Reshaping a minibinder for a bacterial cyclic nucleotide-binding protein

The target is a bacterial cyclic nucleotide-binding protein, or one domain of it: MIVPERIEQLSKVPLFKGLTPAALDLISRVASEETHALGTKIFQHGDPGDKLYILIEGKVRISREIPGMGEEALAVLGPGAVFGEMALLDEAPRSADARVHERCRLLSVSKDAFEDLLFLHKELAYEVLWNVVRMLVQRLRETNNKLTFLSVSGKFE

The starting design is a 65-residue minibinder: MDEEDKESFRRLFRILISMMYSFVDFFEEISSSSSGSDSDDEVSSLEEIFEIFIEIFHEAIEKSR

Computed backbone of the complex, before any changes:
Amino acid sequence: MIVPERIEQLSKVPLFKGLTPAALDLISRVASEETHALGTKIFQHGDPGDKLYILIEGKVRISREIPGMGEEALAVLGPGAVFGEMALLDEAPRSADARVHERCRLLSVSKDAFEDLLFLHKELAYEVLWNVVRMLVQRLRETNNKLTFLSVSGKFE
Amino acid sequence: MDEEDKESFRRLFRILISMMYSFVDFFEEISSSSSGSDSDDEVSSLEEIFEIFIEIFHEAIEKSR
């Protein structure tokens, strides 16, 4: 994948939204391409989160094992999907399994490499923190808008 | 050493993000269970709190030079 394509894919990641092309270029230099065959387990529930992934080609199945009930599918992701991004944001272990559903190409960003990049480029760290604020504020506004809509529709008297 | 400074930066960055998510999770829980919330004022207050957190982070990074 050529650098302009990497930058385009990275610009679609919510955490990286609104970053300058120069900032995305820095991140693209620490991104890696991965190819995985059908059935490969990319990560499982309980693993330490160490990478964010962008699905370029193929399909990835997100699921969780329920004792006595077997595997419960949560989603099947297609090209353009971002998964595992919480690994860059917190210390929590993976909350689900990610398994290759169709032979796939991934773009990955390692937590360690990302944090090293932020340490070297403090202005990038500042911009990423503001993106987290924007994401969280938008999440709150969307929740409140749904409640207001229900009130205006006359559901609550 | 650069490695100790890098580890301190990582720790501070992770803590700050974790705190911001925890505030929002808590705020959403309270808002869903309370009556008569003014959501725009509450969101603006969180934005101000987060701005203060980011400024403290920025100050801490500048002093570690």

The binder lays two helices across a mostly helical site. Target residues such as Leu118, Leu129, Val133 and Leu140 offer a hydrophobic surface, bordered by acidic Glu115 and Asp116 toward one end and basic Arg139 and Arg141 toward the other. All structures and binding effects here are computed and would need checking by experiment. Each mutant is made from, and compared with, the best design so far.

What does Lys6Glu/Arg14Leu/Val43Leu/Ile54Leu do to the starting design? It is predicted to impair binding severely, leaving no reliable bound structure. Binder Lys6 originally forms a salt bridge with target Asp116, and Arg14 pairs with target Glu91 and Glu115. Removing both positive charges and adding a negative one plausibly suits this acidic patch poorly, though the hydrophobic replacements at 43 and 54 may also contribute.

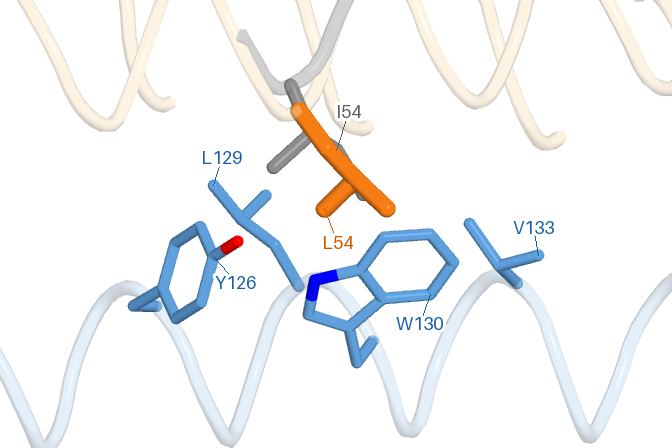
Ile54Leu, overlaid on the earlier design's pose, near target Tyr126, Leu129, Trp130 and Val133, with the old side chain gray, the new one orange and target residues blue. Throughout, dashed lines are the polar contacts of just the one model drawn; the text follows the consensus of the predictions, so the two can differ.

How does Phe13Trp fare? It is predicted to improve binding greatly and becomes the best design so far. In the first helix, Phe13 touches target Leu118 and Leu129. Tryptophan keeps both and also reaches Glu115, Ala125 and Val128, suggesting that its larger ring fills a hydrophobic space better. Neighboring contacts shift, and binder Arg14 loses its salt bridge to target Glu91.

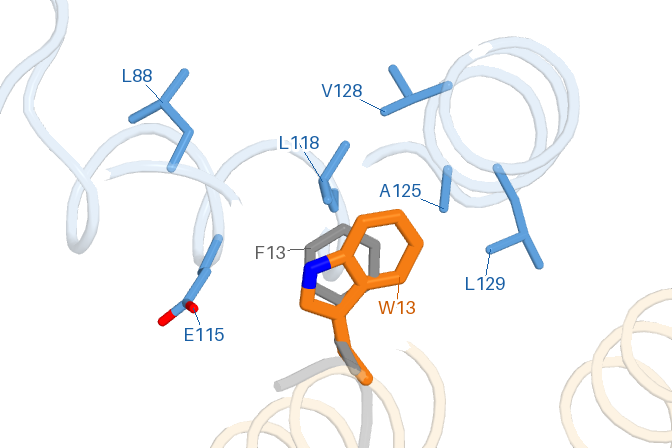
Phe13Trp among target Leu88, Glu115, Leu118, Ala125, Val128 and Leu129.

What about Phe9Val, one turn away? Predicted binding is sharply impaired, and no convincing complex emerges. Binder Phe9 rests against target Leu118, Phe119 and Lys122. Valine is also hydrophobic, but probably too short to span that surface.

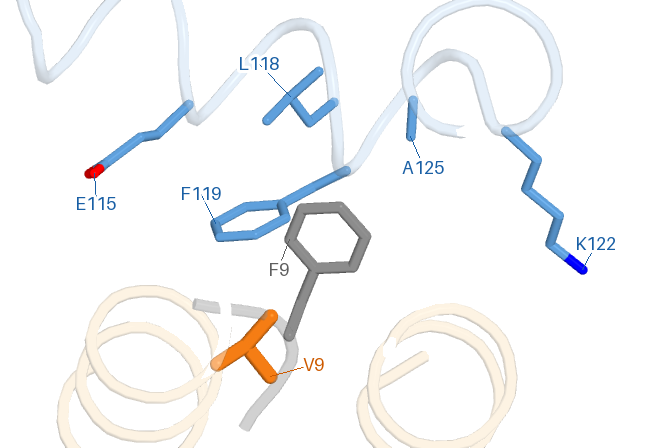
Phe9Val beside target Glu115, Leu118, Phe119, Lys122 and Ala125.

Does Arg10Lys/Phe53Leu change anything? The pair is predicted to improve binding and is carried forward. Binder Arg10 forms salt bridges with target Glu115 and Asp116, whereas lysine pairs with Asp112 and Asp116 while still lying against Glu115. The positive charge thus stays beside the acidic patch. Position 53 has no consistent target contact either way, and binder His58 gains a hydrogen bond to target Tyr126. Neither replacement can be credited alone.

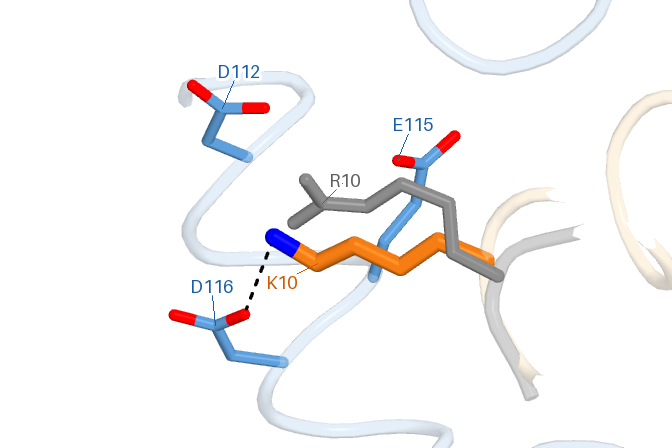
Arg10Lys with target Asp112, Glu115 and Asp116.

What happens with Leu16Arg/Met20Phe/Tyr21Arg/Ile54Val? Binding is predicted to suffer heavily, with no dependable placement of the binder. Binder Leu16, Met20 and Ile54 all meet target Leu129, while Tyr21 covers target Met86, Leu89 and Leu136. Bringing two charged arginines onto this oily surface is a likely problem, although the bulkier residue at 20 and the smaller one at 54 could matter too.

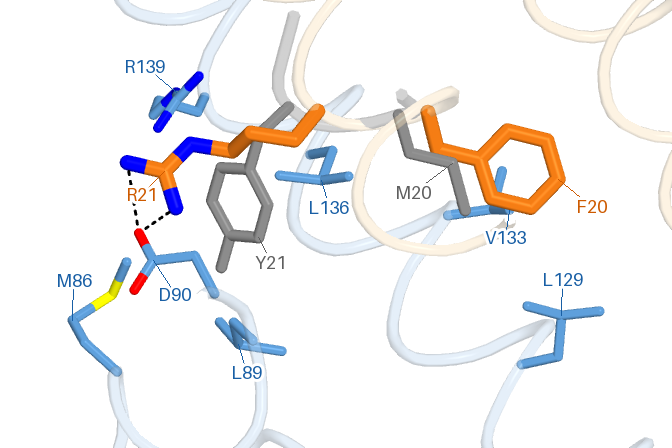
Tyr21Arg and Met20Phe near target Met86, Leu89, Asp90, Leu129, Val133, Leu136 and Arg139.

And Lys6Gln/Phe9Ala/Lys10His/Glu42Tyr? This mutant is predicted to impair binding greatly and yields no trustworthy complex. It removes the ring at binder position 9, along with two lysines that pair with target Asp116. Binder Glu42 only grazes target Leu140 and Asn144 beforehand. Given the valine result, shrinking Phe9 might be enough, but the effects cannot be separated.

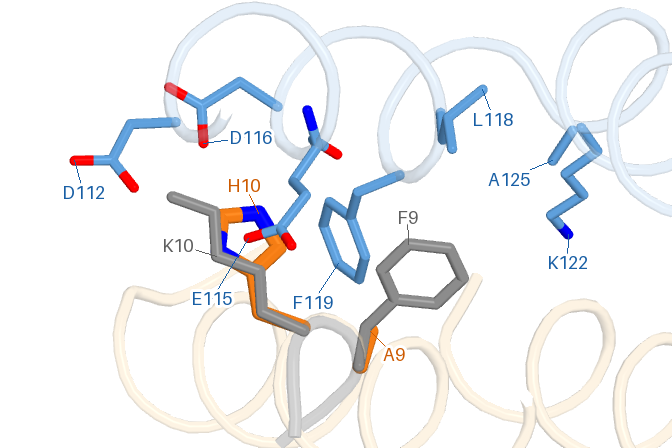
Lys10His and Phe9Ala near target Asp112, Glu115, Asp116, Leu118, Phe119, Lys122 and Ala125.

Where does Ser31Ile/Ile61Val lead? Predicted binding is essentially unchanged, so the pair is not kept. At the end of the first helix, position 31 trades a hydrogen bond to target Asn144 for packing against Leu140, Asn144 and Leu147. Binder Ser39 picks up a hydrogen bond to Asn144, perhaps compensating. Valine at 61 touches target Lys122 just as isoleucine does.

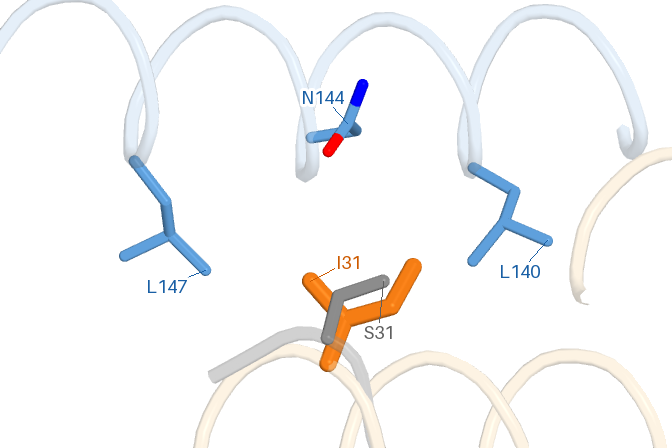
Ser31Ile beside target Leu140, Asn144 and Leu147.

What is the effect of Glu28Leu? It is predicted to impair binding substantially. Binder Glu28 makes a salt bridge with target Arg139 and a hydrogen bond with Thr143. Leucine rests on Leu140 and Thr143 but can form neither bond, and binder Val24 and Asp25 lose their hold on Arg139 too. The glutamate appears to anchor this stretch of helix in a way that hydrophobic contact does not replace.

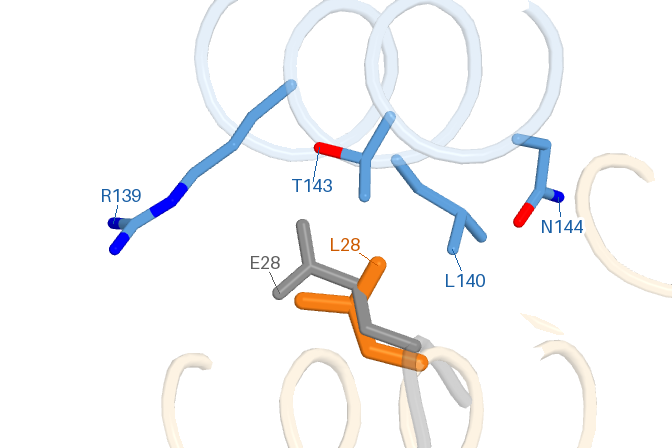
Glu28Leu with target Arg139, Leu140, Thr143 and Asn144.

How does Ser18Lys/Ser39Arg/Asp40Glu/Ile54Met compare? It is predicted to improve binding, and all four replacements enter the best design so far. In the second helix, Ser39 simply touches target Asn144, while arginine adds a backbone hydrogen bond there, packs against Leu147 and hydrogen bonds to Thr148. Glu40 reaches target Arg141 for a salt bridge that the shorter aspartate lacks. Flexible Met54 keeps isoleucine's contacts with target Leu129 and Trp130 and adds Tyr126 and Val133. Lys18 merely brushes target Glu91. Longer reach may be the common benefit, outweighing some lost packing in the first helix, but individual contributions are unknown.

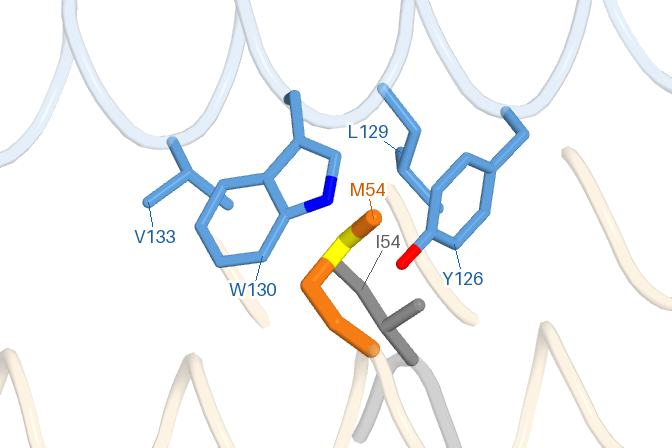
Ile54Met among target Tyr126, Leu129, Trp130 and Val133.

Does Asp5Ser make a difference? Predicted binding stays about level, and aspartate remains. Near the binder's N-terminus, either residue touches target Phe119, a contact that seems not to need a charge.

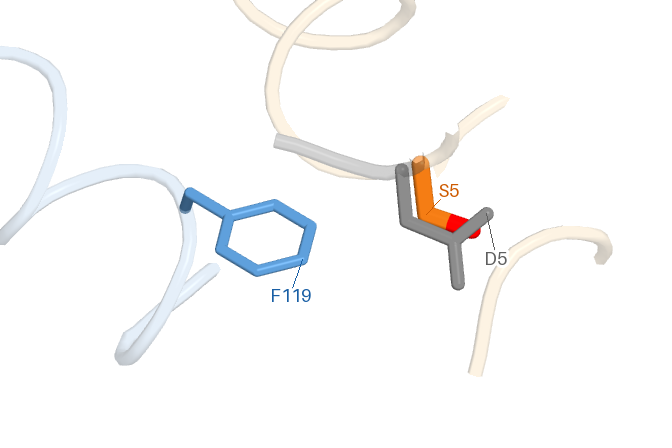
Asp5Ser next to target Phe119.

What of His58Lys? It has little effect on predicted binding and is not adopted. Both side chains lie against target Tyr126, so the lysine's carbon chain can apparently stand in for the histidine ring.

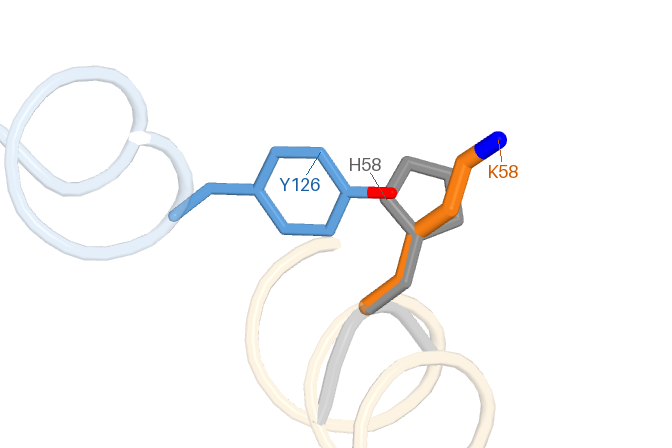
His58Lys next to target Tyr126.

How about Arg65Trp, at the binder's C-terminus? The prediction is for much the same binding, and arginine stays. A salt bridge to target Glu123 gives way to packing on Phe119 and Lys122. The two may be of similar value, or this terminal residue may contribute little.

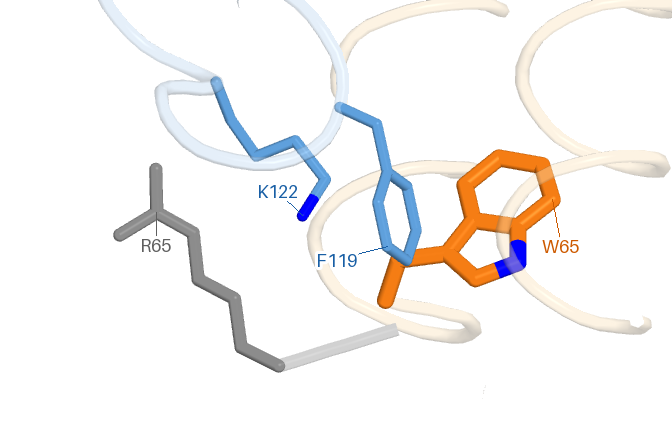
Arg65Trp near target Phe119 and Lys122, with the old binder overlaid on the new pose.

What comes of Val43Ile/Leu46Ala? A large loss of binding is predicted. Isoleucine at 43 keeps valine's contacts with target Leu140 and Arg141. Binder Leu46, however, packs against target Val137 and Leu140, and alanine hardly reaches Leu140. Binder Ser31 and Arg39 also lose hydrogen bonds to target Asn144 and Thr148, respectively. A gap at 46 could loosen this end of the interface, though the added bulk at 43 may share responsibility.

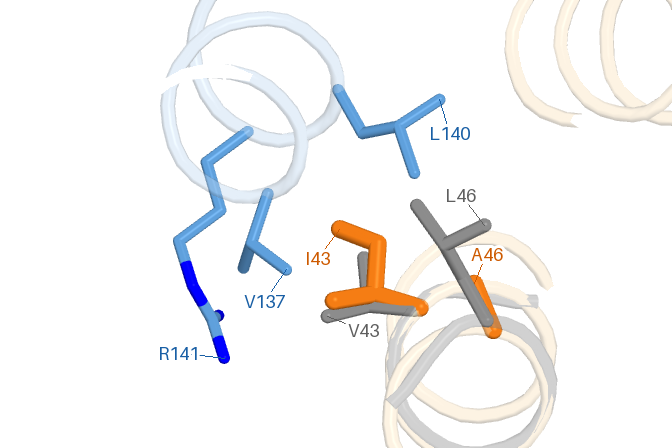
Val43Ile and Leu46Ala near target Val137, Leu140 and Arg141, with the old binder overlaid on the new pose.

What does Phe27Leu bring? It is predicted to impair binding markedly. Both residues touch target Leu140, so the direct contact does not explain the drop. Elsewhere, binder Ser31 loses its hydrogen bond to target Asn144 and binder Phe50 loses contact with target Val137, hinting that the ring helps position both helices.

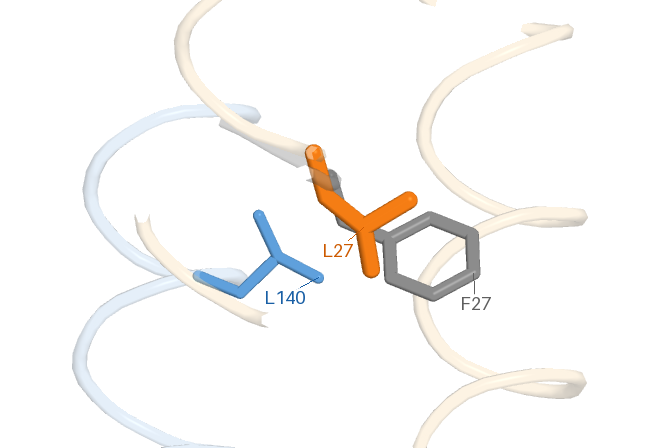
Phe27Leu beside target Leu140.

How does Ile17Ser/Met20Leu/Glu47Lys/Ser64Val perform? Modelled binding is far worse, with no credible bound arrangement. Binder Ile17 normally packs against target Leu89 and Val132, Met20 against Leu129 and Val133, and Glu47 pairs with target Arg141, while Ser64 barely meets the target. A small polar residue on the hydrophobic face and a positive charge facing arginine are both plausible causes.

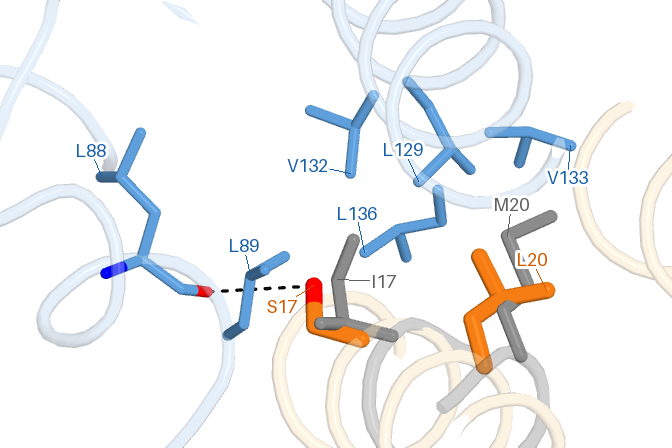
Met20Leu and Ile17Ser near target Leu88, Leu89, Leu129, Val132, Val133 and Leu136.

What happens with Leu46Phe/Phe57Leu? This exchange is predicted to impair binding strongly. Position 46 keeps target Leu140 but loses Val137. Binder Phe57 covers target Ala125, Tyr126 and Leu129, whereas leucine only skims Leu129. Hydrogen bonds from binder Ser31 and Arg39 are lost as well. Side-chain shape seems to matter beyond hydrophobicity, though either replacement could be responsible.

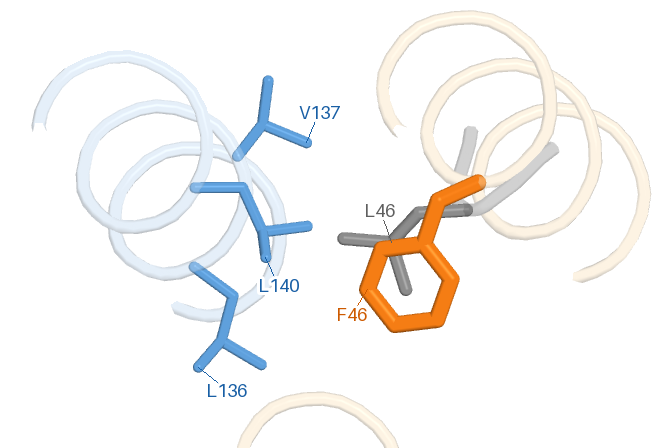
Leu46Phe near target Leu136, Val137 and Leu140.

The best design overall carries Arg10Lys/Phe13Trp/Ser18Lys/Ser39Arg/Asp40Glu/Phe53Leu/Ile54Met. It has a confidently modelled interface and is predicted to bind far better than the start: MDEEDKESFKRLWRILIKMMYSFVDFFEEISSSSSGSDREDEVSSLEEIFEILMEIFHEAIEKSR

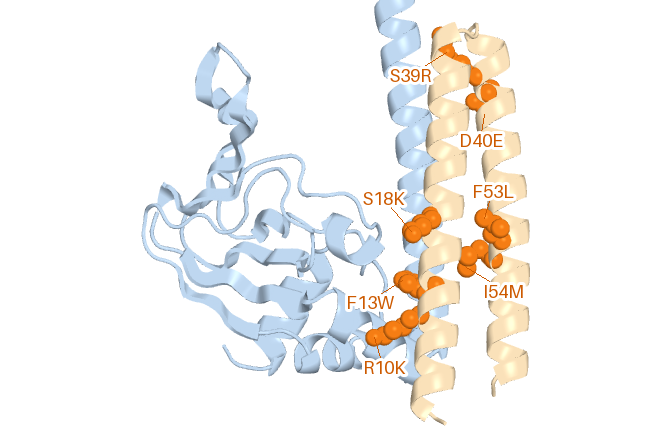
The final complex, with the target pale blue, the binder pale orange and side chains that differ from the start as orange spheres.

For this target, the predictions favor a closely fitted hydrophobic center. The clearest single preferences are binder Trp13 near target Leu118 and Leu129, Phe9 against target Phe119, and Phe27 against target Leu140. Binder Ile17, Met20, Tyr21, Val43, Leu46, Phe50, Met54 and Phe57 complete that face, although none is tested alone.

Around it, the predictions favor complementary charges: positive residues at binder 6, 10 and 14 facing target Glu115 and Asp116, Glu28 facing target Arg139, and glutamates at 40 and 47 facing target Arg141. Binder Arg39 extends the interface to target Thr148. Of these, only Glu28 is tested in isolation. Binder positions 5, 31, 58, 61 and 65 tolerate the replacements tried. The predictions argue against shrinking the aromatic anchors or removing the acid at 28 and, less directly, against putting polar groups on the hydrophobic face or reversing the charges around it.